Mutations in a minibinder against a TIGR03757 family protein

The target was a TIGR03757 family integrating conjugative element protein from Pasteurellaceae.

Target sequence: MKIQHQHSQLSFQLIGLCVLGAMPYAQATSPIENTQVIAYSITAYPIKGAHLADESHYLDKVEMIENDISRHLGTSLESAEKQAKEWLNSPRWKQIESQLAEAYQGVVSGWKNGVMKVPAVAFISSDNTKTEIVYGTSDVEQAIRLYQNVHKGKK

Starting binder sequence: MKLYKKLSKSQKKFVETFSPKEKKNFKVFVKLLDLKDDDKKAEKLLNLKLLSEPIIKNNFRIV

This is the structural model for those sequences.
């Protein structure tokens, strides 16, 4: 798949005249046409430029949330079952449940896309036939620059 | 436990590979979910956990 992203938004944009709120392609687009950008990291390596990615996942969130649950409940529920039931019906638990489901899905996403280590930024073609991964950075802008360098898209 | 009985044979077989500590933690987690009033959400969350668990243990490394 060749890089068609170079139909240079720059030159076409002639930007001195653009209405700022009316440049949807500049706002909605990473500079990588037909490519999904997904960042994977852990909380110790914050994802920089996350707004440039379609998804961002912290893969240590599962452990963090599950540890919080275990600390709240301990290893025995017998003495605290009524209190646990009240907690499970609370607004706080509904938030935890949603965050945990999302955290699990982030892990599955990494597996589906072949991510073997973090930090990583995956570049997935829209037809899902090609996945390329930049390892060693959680800076999405840097990862995009590296990806584009490999895909010079030169004529 | 109600949700444990709903696991597939392959899921139960996978849980049997857990260490003793992991089995205790898993039983506590399932008990917690059995206490929920929304069985559908509890079942979904348990399935997601069992799908993600081997991935977490075996596939990701910090670079």
């Amino acid at each position: 798949m060749k890089i068609q992203h170079q139909h240079s938004q720059l030159s076409f944009q002639l930007i001195g005249l653009c209405v700022l709120g009316a440049m949807p392609y500049a706002q909605a687009t990473s500079p990588i046409e037909n490519t999904q950008v997904i960042a994977y990291s852990i909380t110790a390596y914050p994802i920089k430029g996350a707004h440039l990615a379609d998804e961002s996942h912290y893969l240590d969130k599962v452990e963090m949330i599950e540890n919080d649950i275990s600390r709240h409940l301990g290893t025995s529920l017998e003495s605290a079952e009524k209190q646990a039931k009240e907690w499970l019906n609370s607004p706080r638990w509904k938030q935890i449940e949603s965050q945990l489901a999302e955290a699990y899905q982030g892990v599955v996403s990494g597996w589906k896309n072949g991510v073997m280590k973090v930090p990583a930024v995956a570049f997935i073609s829209s037809d899902n036939t090609k996945t390329e991964i930049v390892y060693g950075t959680s800076d999405v802008e840097q990862a995009i620059r590296l990806y584009q360098n490999v895909h010079k898209g030169k004529k | 436990m109600k949700l444990y009985k709903k696991l597939s044979k392959s899921q139960k077989k996978f849980v049997e590979t857990f260490s003793p500590k992991e089995k205790k933690n898993f039983k506590v987690f399932v008990k917690l979910l059995d206490l929920k009033d929304d069985d559908k959400k509890a079942e979904k969350l348990l399935n997601l956990k069992l799908l993600s668990e081997p991935i977490i243990k075996n596939n990701f490394r910090i670079v």

Every structure and binding outcome here came from computational prediction, and none was measured.

1. Mutating binder Leu45 to Arg, Ile55 to Tyr and Val63 to Trp was expected to weaken the complex greatly. Leu45 had rested on target Leu100, Ala101 and Tyr104, Ile55 on target Val107, Val108 and Trp111, and Val63 on target Lys117 and Val118. The mutant could not be placed reliably, so poor tolerance of charge or bulk on these largely nonpolar surfaces was only an inference. The starting sequence remained the working design.

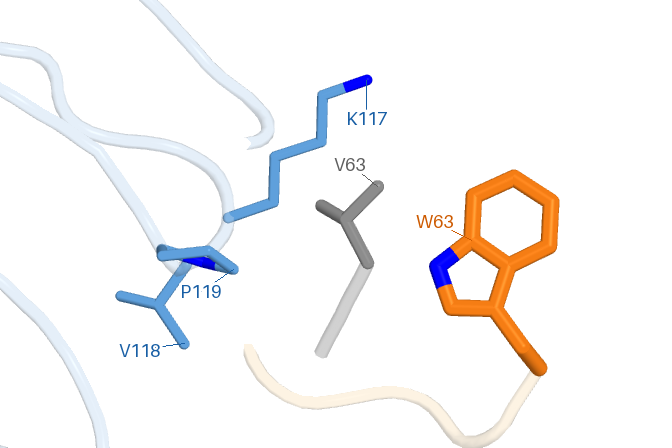
Val63 to Trp, overlaid on the earlier pose near target Lys117, Val118 and Pro119, with the old side chain gray, the new one orange and target residues blue. Each close-up shows one of several predicted models, with close polar atoms joined by dashes; the text follows the consensus of the predictions, so the two can differ.

2. After Asn58 to Ser and Asn59 to His, predicted binding improved. Binder position 58 made no lasting contact in either form. Asn59 had only grazed target Trp111, Val115 and Met116, whereas His59 lay against Trp111 and Met116 and hydrogen-bonded to the Val115 backbone. A ring able both to pack and to hydrogen-bond was the likelier contributor, though it was not tested alone. Both mutations were kept.

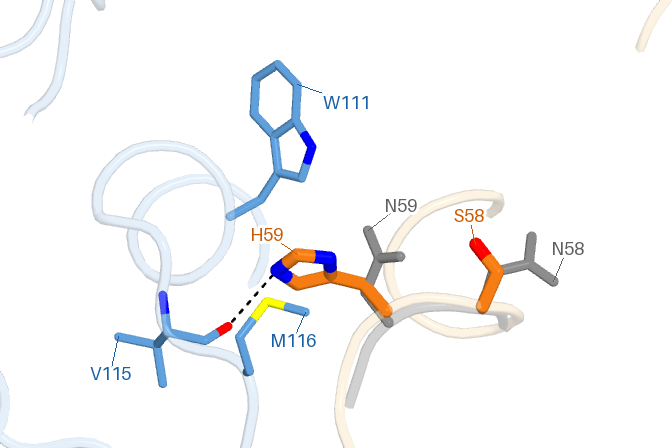
Asn59 to His and Asn58 to Ser, with target Trp111, Val115 and Met116.

3. Relative to the working design, Val28 to Met and Lys49 to Trp made a far poorer predicted binder. Val28 had brushed target Leu77, while Lys49 had formed a salt bridge with target Glu66 and leaned on Tyr104. No dependable pose emerged, but tryptophan could not have supplied that charge pair. Neither mutation was kept.

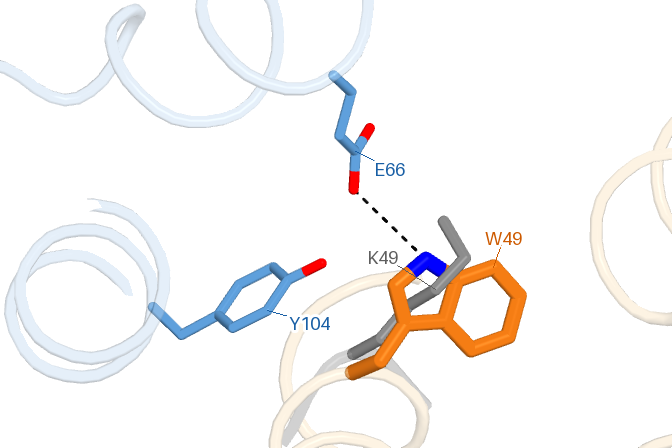
Lys49 to Trp, with target Glu66 and Tyr104.

4. In short, the prediction for Leu48 to His, Phe60 to Val and Val63 to Ile was much worse. Leu48 had contacted target Ala101, Tyr104 and Gln105, Phe60 had covered target Leu59, Val107, Gly110 and Val115, and Val63 had met target Lys117 and Val118. Added polarity at 48 or the missing ring at 60 may have cost nonpolar packing, but the mutant's placement was too uncertain to tell. It was discarded.

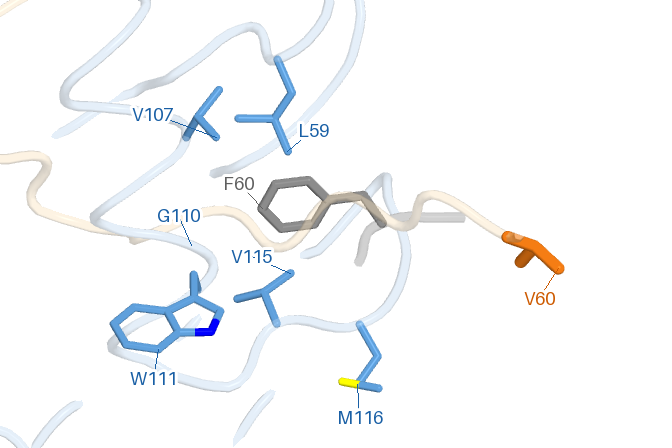
Phe60 to Val, overlaid on the earlier pose near target Leu59, Val107, Gly110 and Val115.

5. With Phe29 to Ile and Ile56 to Leu, the binder's affinity was predicted to rise. Position 29 exchanged contact with target Leu100 for Glu66, while Leu56 retained target Val62 and Val107. Binder Leu45 lost target Leu100, but binder Asn25 now touched target Glu66 and hydrogen-bonded to Asn67 and Ser70. The smaller residue at 29 may have let the binder's second helix settle against this polar patch. Both mutations were carried forward.

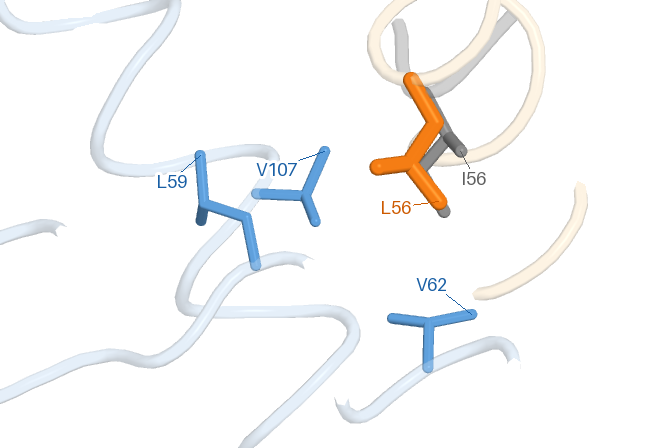
Ile56 to Leu, with target Leu59, Val62 and Val107.

6. Benchmarked against the working design, the mutant with Lys21 to Gln, Leu32 to Ile and Leu45 to Phe ranked higher for predicted binding. Gln21 settled against target Asn67, which lysine had scarcely reached. Ile32 kept target Leu88 and Trp93 and traded Leu73 and Trp87 for Leu77. In the third helix, Phe45 added target Glu97 and Leu100 to Ala101 and Tyr104, plausibly because its ring covered more surface. All three were kept, their separate effects unresolved.

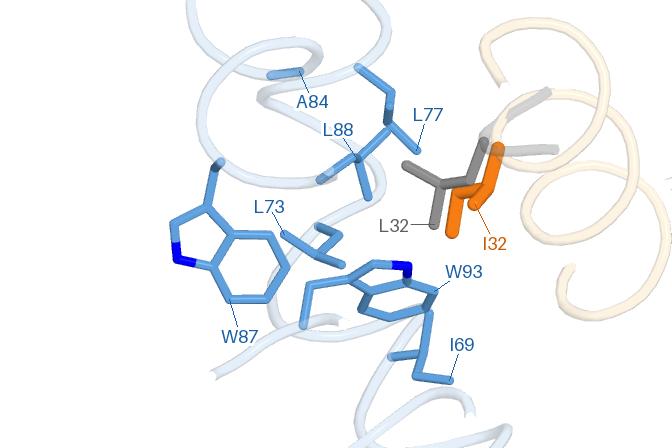
Leu32 to Ile, with target Leu73, Leu77, Trp87, Leu88 and Trp93.

7. Ser52 to Ala, Pro54 to Gln and Ser58 to Glu were together expected to strengthen the complex. Ala52 sat on target Tyr104 and Val107 as serine had, and binder positions 54 and 58 stayed out of steady contact. Among shifts elsewhere, binder Gln21 gained a hydrogen bond to target Asn67, and binder Phe60 exchanged target Val107 for Met116. Local contacts explained little, but all three replacements favor helix formation and may have steadied the third helix. All joined the working design.

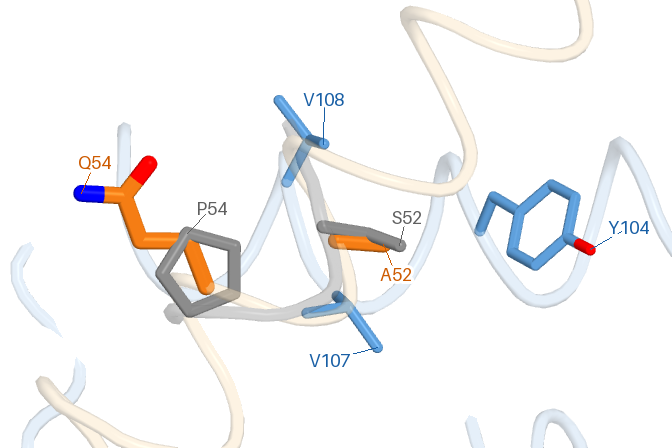
Ser52 to Ala and Pro54 to Gln, with target Tyr104, Val107 and Val108.

8. After Lys31 to Arg, Lys49 to Arg and Glu53 to Asn, modelled binding deteriorated. Arg31 still touched target Leu77, and Arg49 preserved both the salt bridge to target Glu66 and the contact with Tyr104. Asn53 removed a negative charge near target Glu66 and skimmed Val62. These contacts did not explain the decline, and the mutant was dropped.

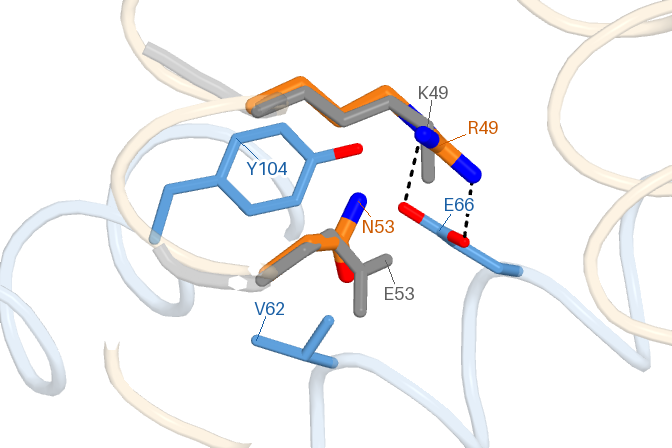
Lys49 to Arg and Glu53 to Asn, with target Val62, Glu66 and Tyr104.

9. Relative to the working design, Lys31 to Arg and Phe45 to Tyr made a roughly equivalent predicted binder. Arg31 added a salt bridge to target Glu78. Tyr45 kept the ring's packing and hydrogen-bonded to the backbone of target Glu97. The new polar bonds may only have repaid the cost of displacing water. Neither mutation was adopted.

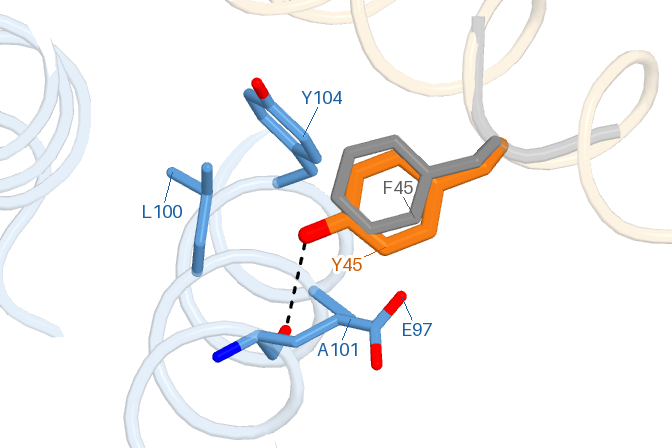
Phe45 to Tyr, with target Glu97, Leu100, Ala101 and Tyr104.

10. In a word, the prediction for Lys36 to His and Glu53 to Phe was neutral. His36, in a binder loop, gave up the salt bridge to target Glu97. Phe53 replaced a like-charge encounter with packing against target Val62 and Glu66. Binder Gln21 lost its hydrogen bond, and binder Lys24 left target Ser70. Gains and losses possibly cancelled, and the working design stood.

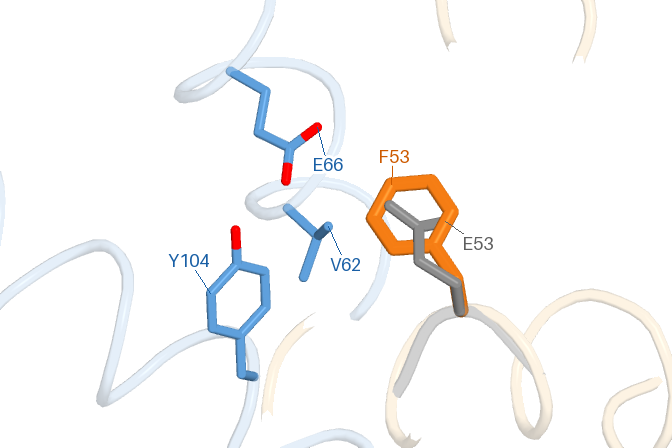
Glu53 to Phe, with target Val62, Glu66 and Tyr104.

11. With Leu35 to Ala and Phe60 to Met, affinity was predicted to hold about steady. Ala35 lost most of leucine's contact with target Glu81 and Leu88. Flexible, nonpolar Met60 kept the ring's partners and added target Lys117. The binder's tail gained hydrogen bonds to target Val118 and Tyr45, while binder Gln21 and His59 lost theirs, perhaps an even trade. The mutations were not kept.

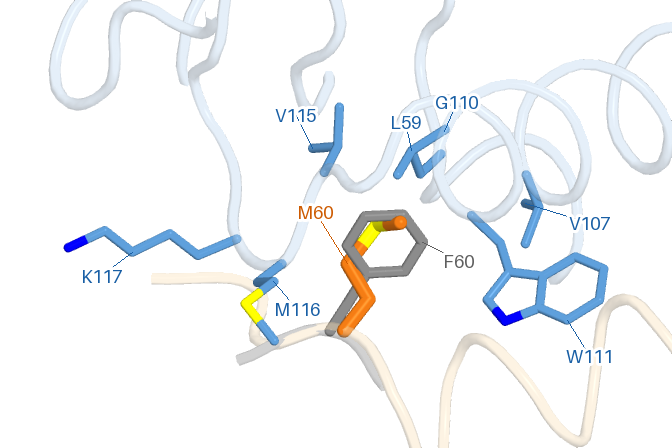
Phe60 to Met, with target Leu59, Gly110, Val115, Met116 and Lys117.

12. Against the working design, the mutant with Lys31 to Ile and Glu53 to Ser ranked about equally for computed binding. Ile31 reached target Glu81 as well as Leu77, but neighboring binder Ile32 lost target Leu77 and Leu88, suggesting that packing was merely redistributed. Ser53 removed the charge near target Glu66 and found no stable partner. The working design was unchanged.

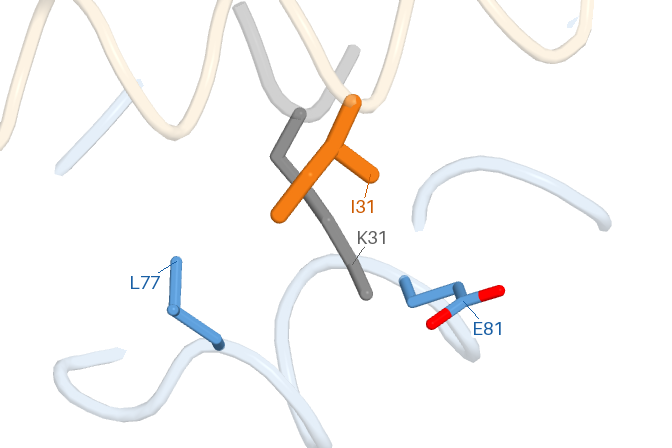
Lys31 to Ile, with target Leu77 and Glu81.

13. Asn25 to Leu with Lys49 to Arg was expected to weaken the complex severely. Leu25 touched target Glu66 and Ile69 but could not reproduce the amide's hydrogen bonds to Asn67 and Ser70. The binder shifted, and its Gln21 and Lys24 also left that patch. Arg49 kept the salt bridge and added a hydrogen bond to target Tyr104, so the lost polar network seemed the likelier cause, though arginine could not be cleared. Both were rejected.

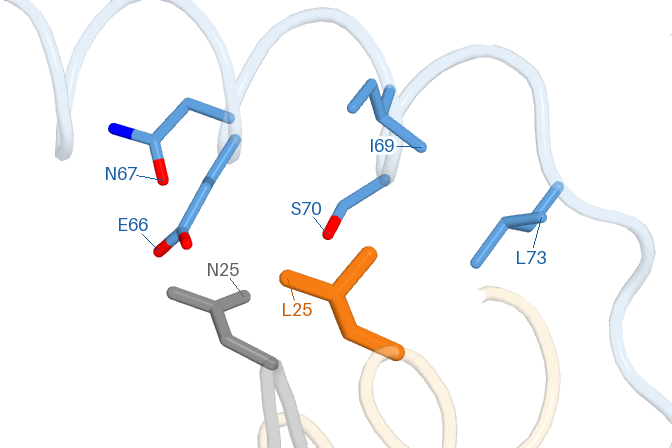
Asn25 to Leu, with target Glu66, Asn67, Ile69 and Ser70.

14. After Ile29 to Phe, Lys31 to Leu and Ala52 to Leu, predicted binding deteriorated sharply. Ile29 had by now only grazed target Ile69 and Leu100, and Phe29 held no contact. Leu31 added target Ala80 and Glu81, but Leu52 kept only target Tyr104, losing Val107. The binder moved, taking its Phe45 off target Glu97 and Leu100. Extra bulk at 52 or 29 may have prevented close seating. The mutant was discarded.

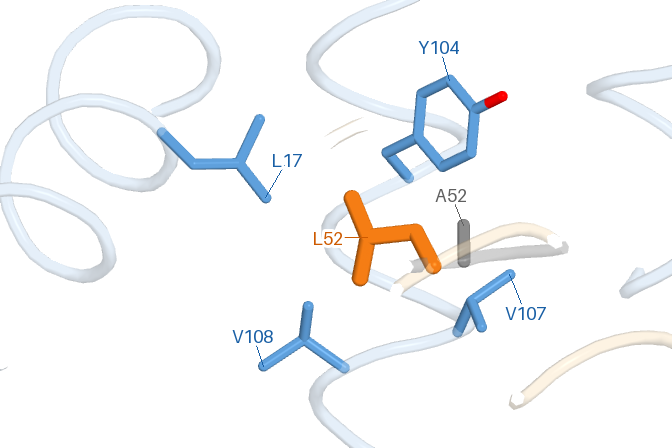
Ala52 to Leu, with target Tyr104, Val107 and Val108.

15. Relative to the working design, Gln21 to Ser and Lys49 to Tyr made a much poorer binder in the model. The shorter Ser21 no longer reached target Asn67, and binder Lys24 lost target Ser70. Tyr49 lay against target Glu66 and Tyr104 without a salt bridge. Packing apparently could not compensate for the combined polar losses, and neither mutation was kept.

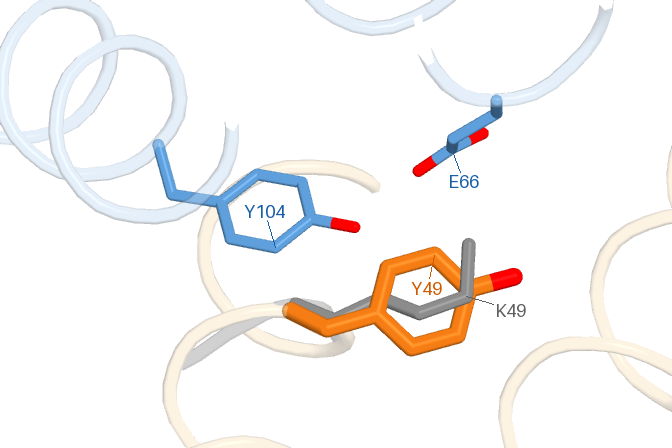
Lys49 to Tyr, with target Glu66 and Tyr104.

16. Summed up briefly, the prediction for Leu35 to Asn, Phe45 to Ile and Leu56 to Lys was far worse. Asn35 lost target Glu81 and Leu88, and Ile45 retained only target Glu97. Lys56 kept target Val107 and gained a salt bridge to Glu63, but lost Val62. The new charge pair probably could not offset so much lost nonpolar packing. The mutant was dropped.

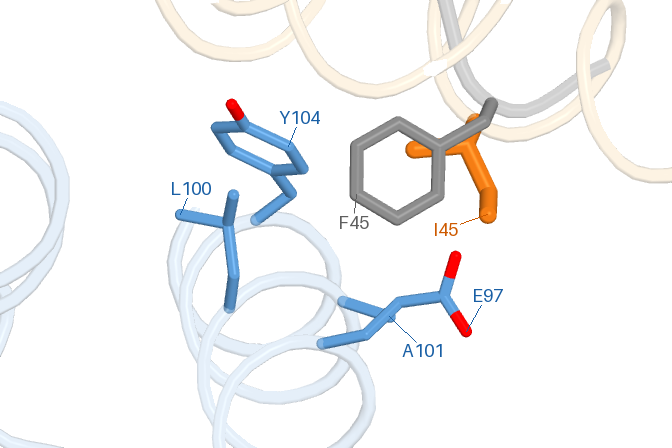
Phe45 to Ile, with target Glu97, Leu100, Ala101 and Tyr104.

The best design was mutant 7, which also carried the mutations from mutants 2, 5 and 6. It had a confidently modelled interface and was predicted to bind far better than the start.

Final sequence: MKLYKKLSKSQKKFVETFSPQEKKNFKVIVKILDLKDDDKKAEKFLNLKLLAEQILKEHFRIV

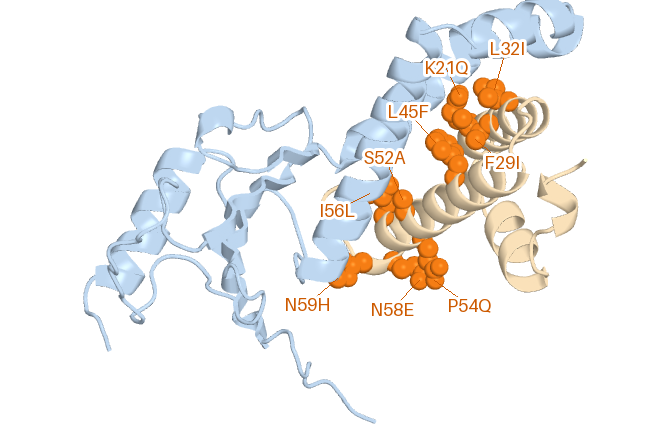
The final complex, with the target pale blue, the binder pale orange and side chains that differ from the start as orange spheres.

The predictions favored a nonpolar binder face along target Leu100 to Trp111: an aromatic ring at 45, small Ala52, and aliphatic Leu48, Leu51, Ile55 and Leu56. Binder His59 and a large nonpolar residue at 60 extended this face to target Val115 and Met116, while binder Ile32 covered target Leu77, Leu88 and Trp93. Target Glu66, Asn67 and Ser70 were best matched by amides at binder 21 and 25 and by Lys49. Every mutant replacing that lysine fared worse, although none changed it alone. Helix-forming residues at binder 54 and 58 accompanied a gain, and positions 31, 35, 36 and 53 tolerated some substitutions.

Judging from combined mutations, the predictions disfavored bulk at binder 29 and 52, charged or polar replacements for the nonpolar packing at 45, 48 and 56, and loss of the hydrogen bonds from 25.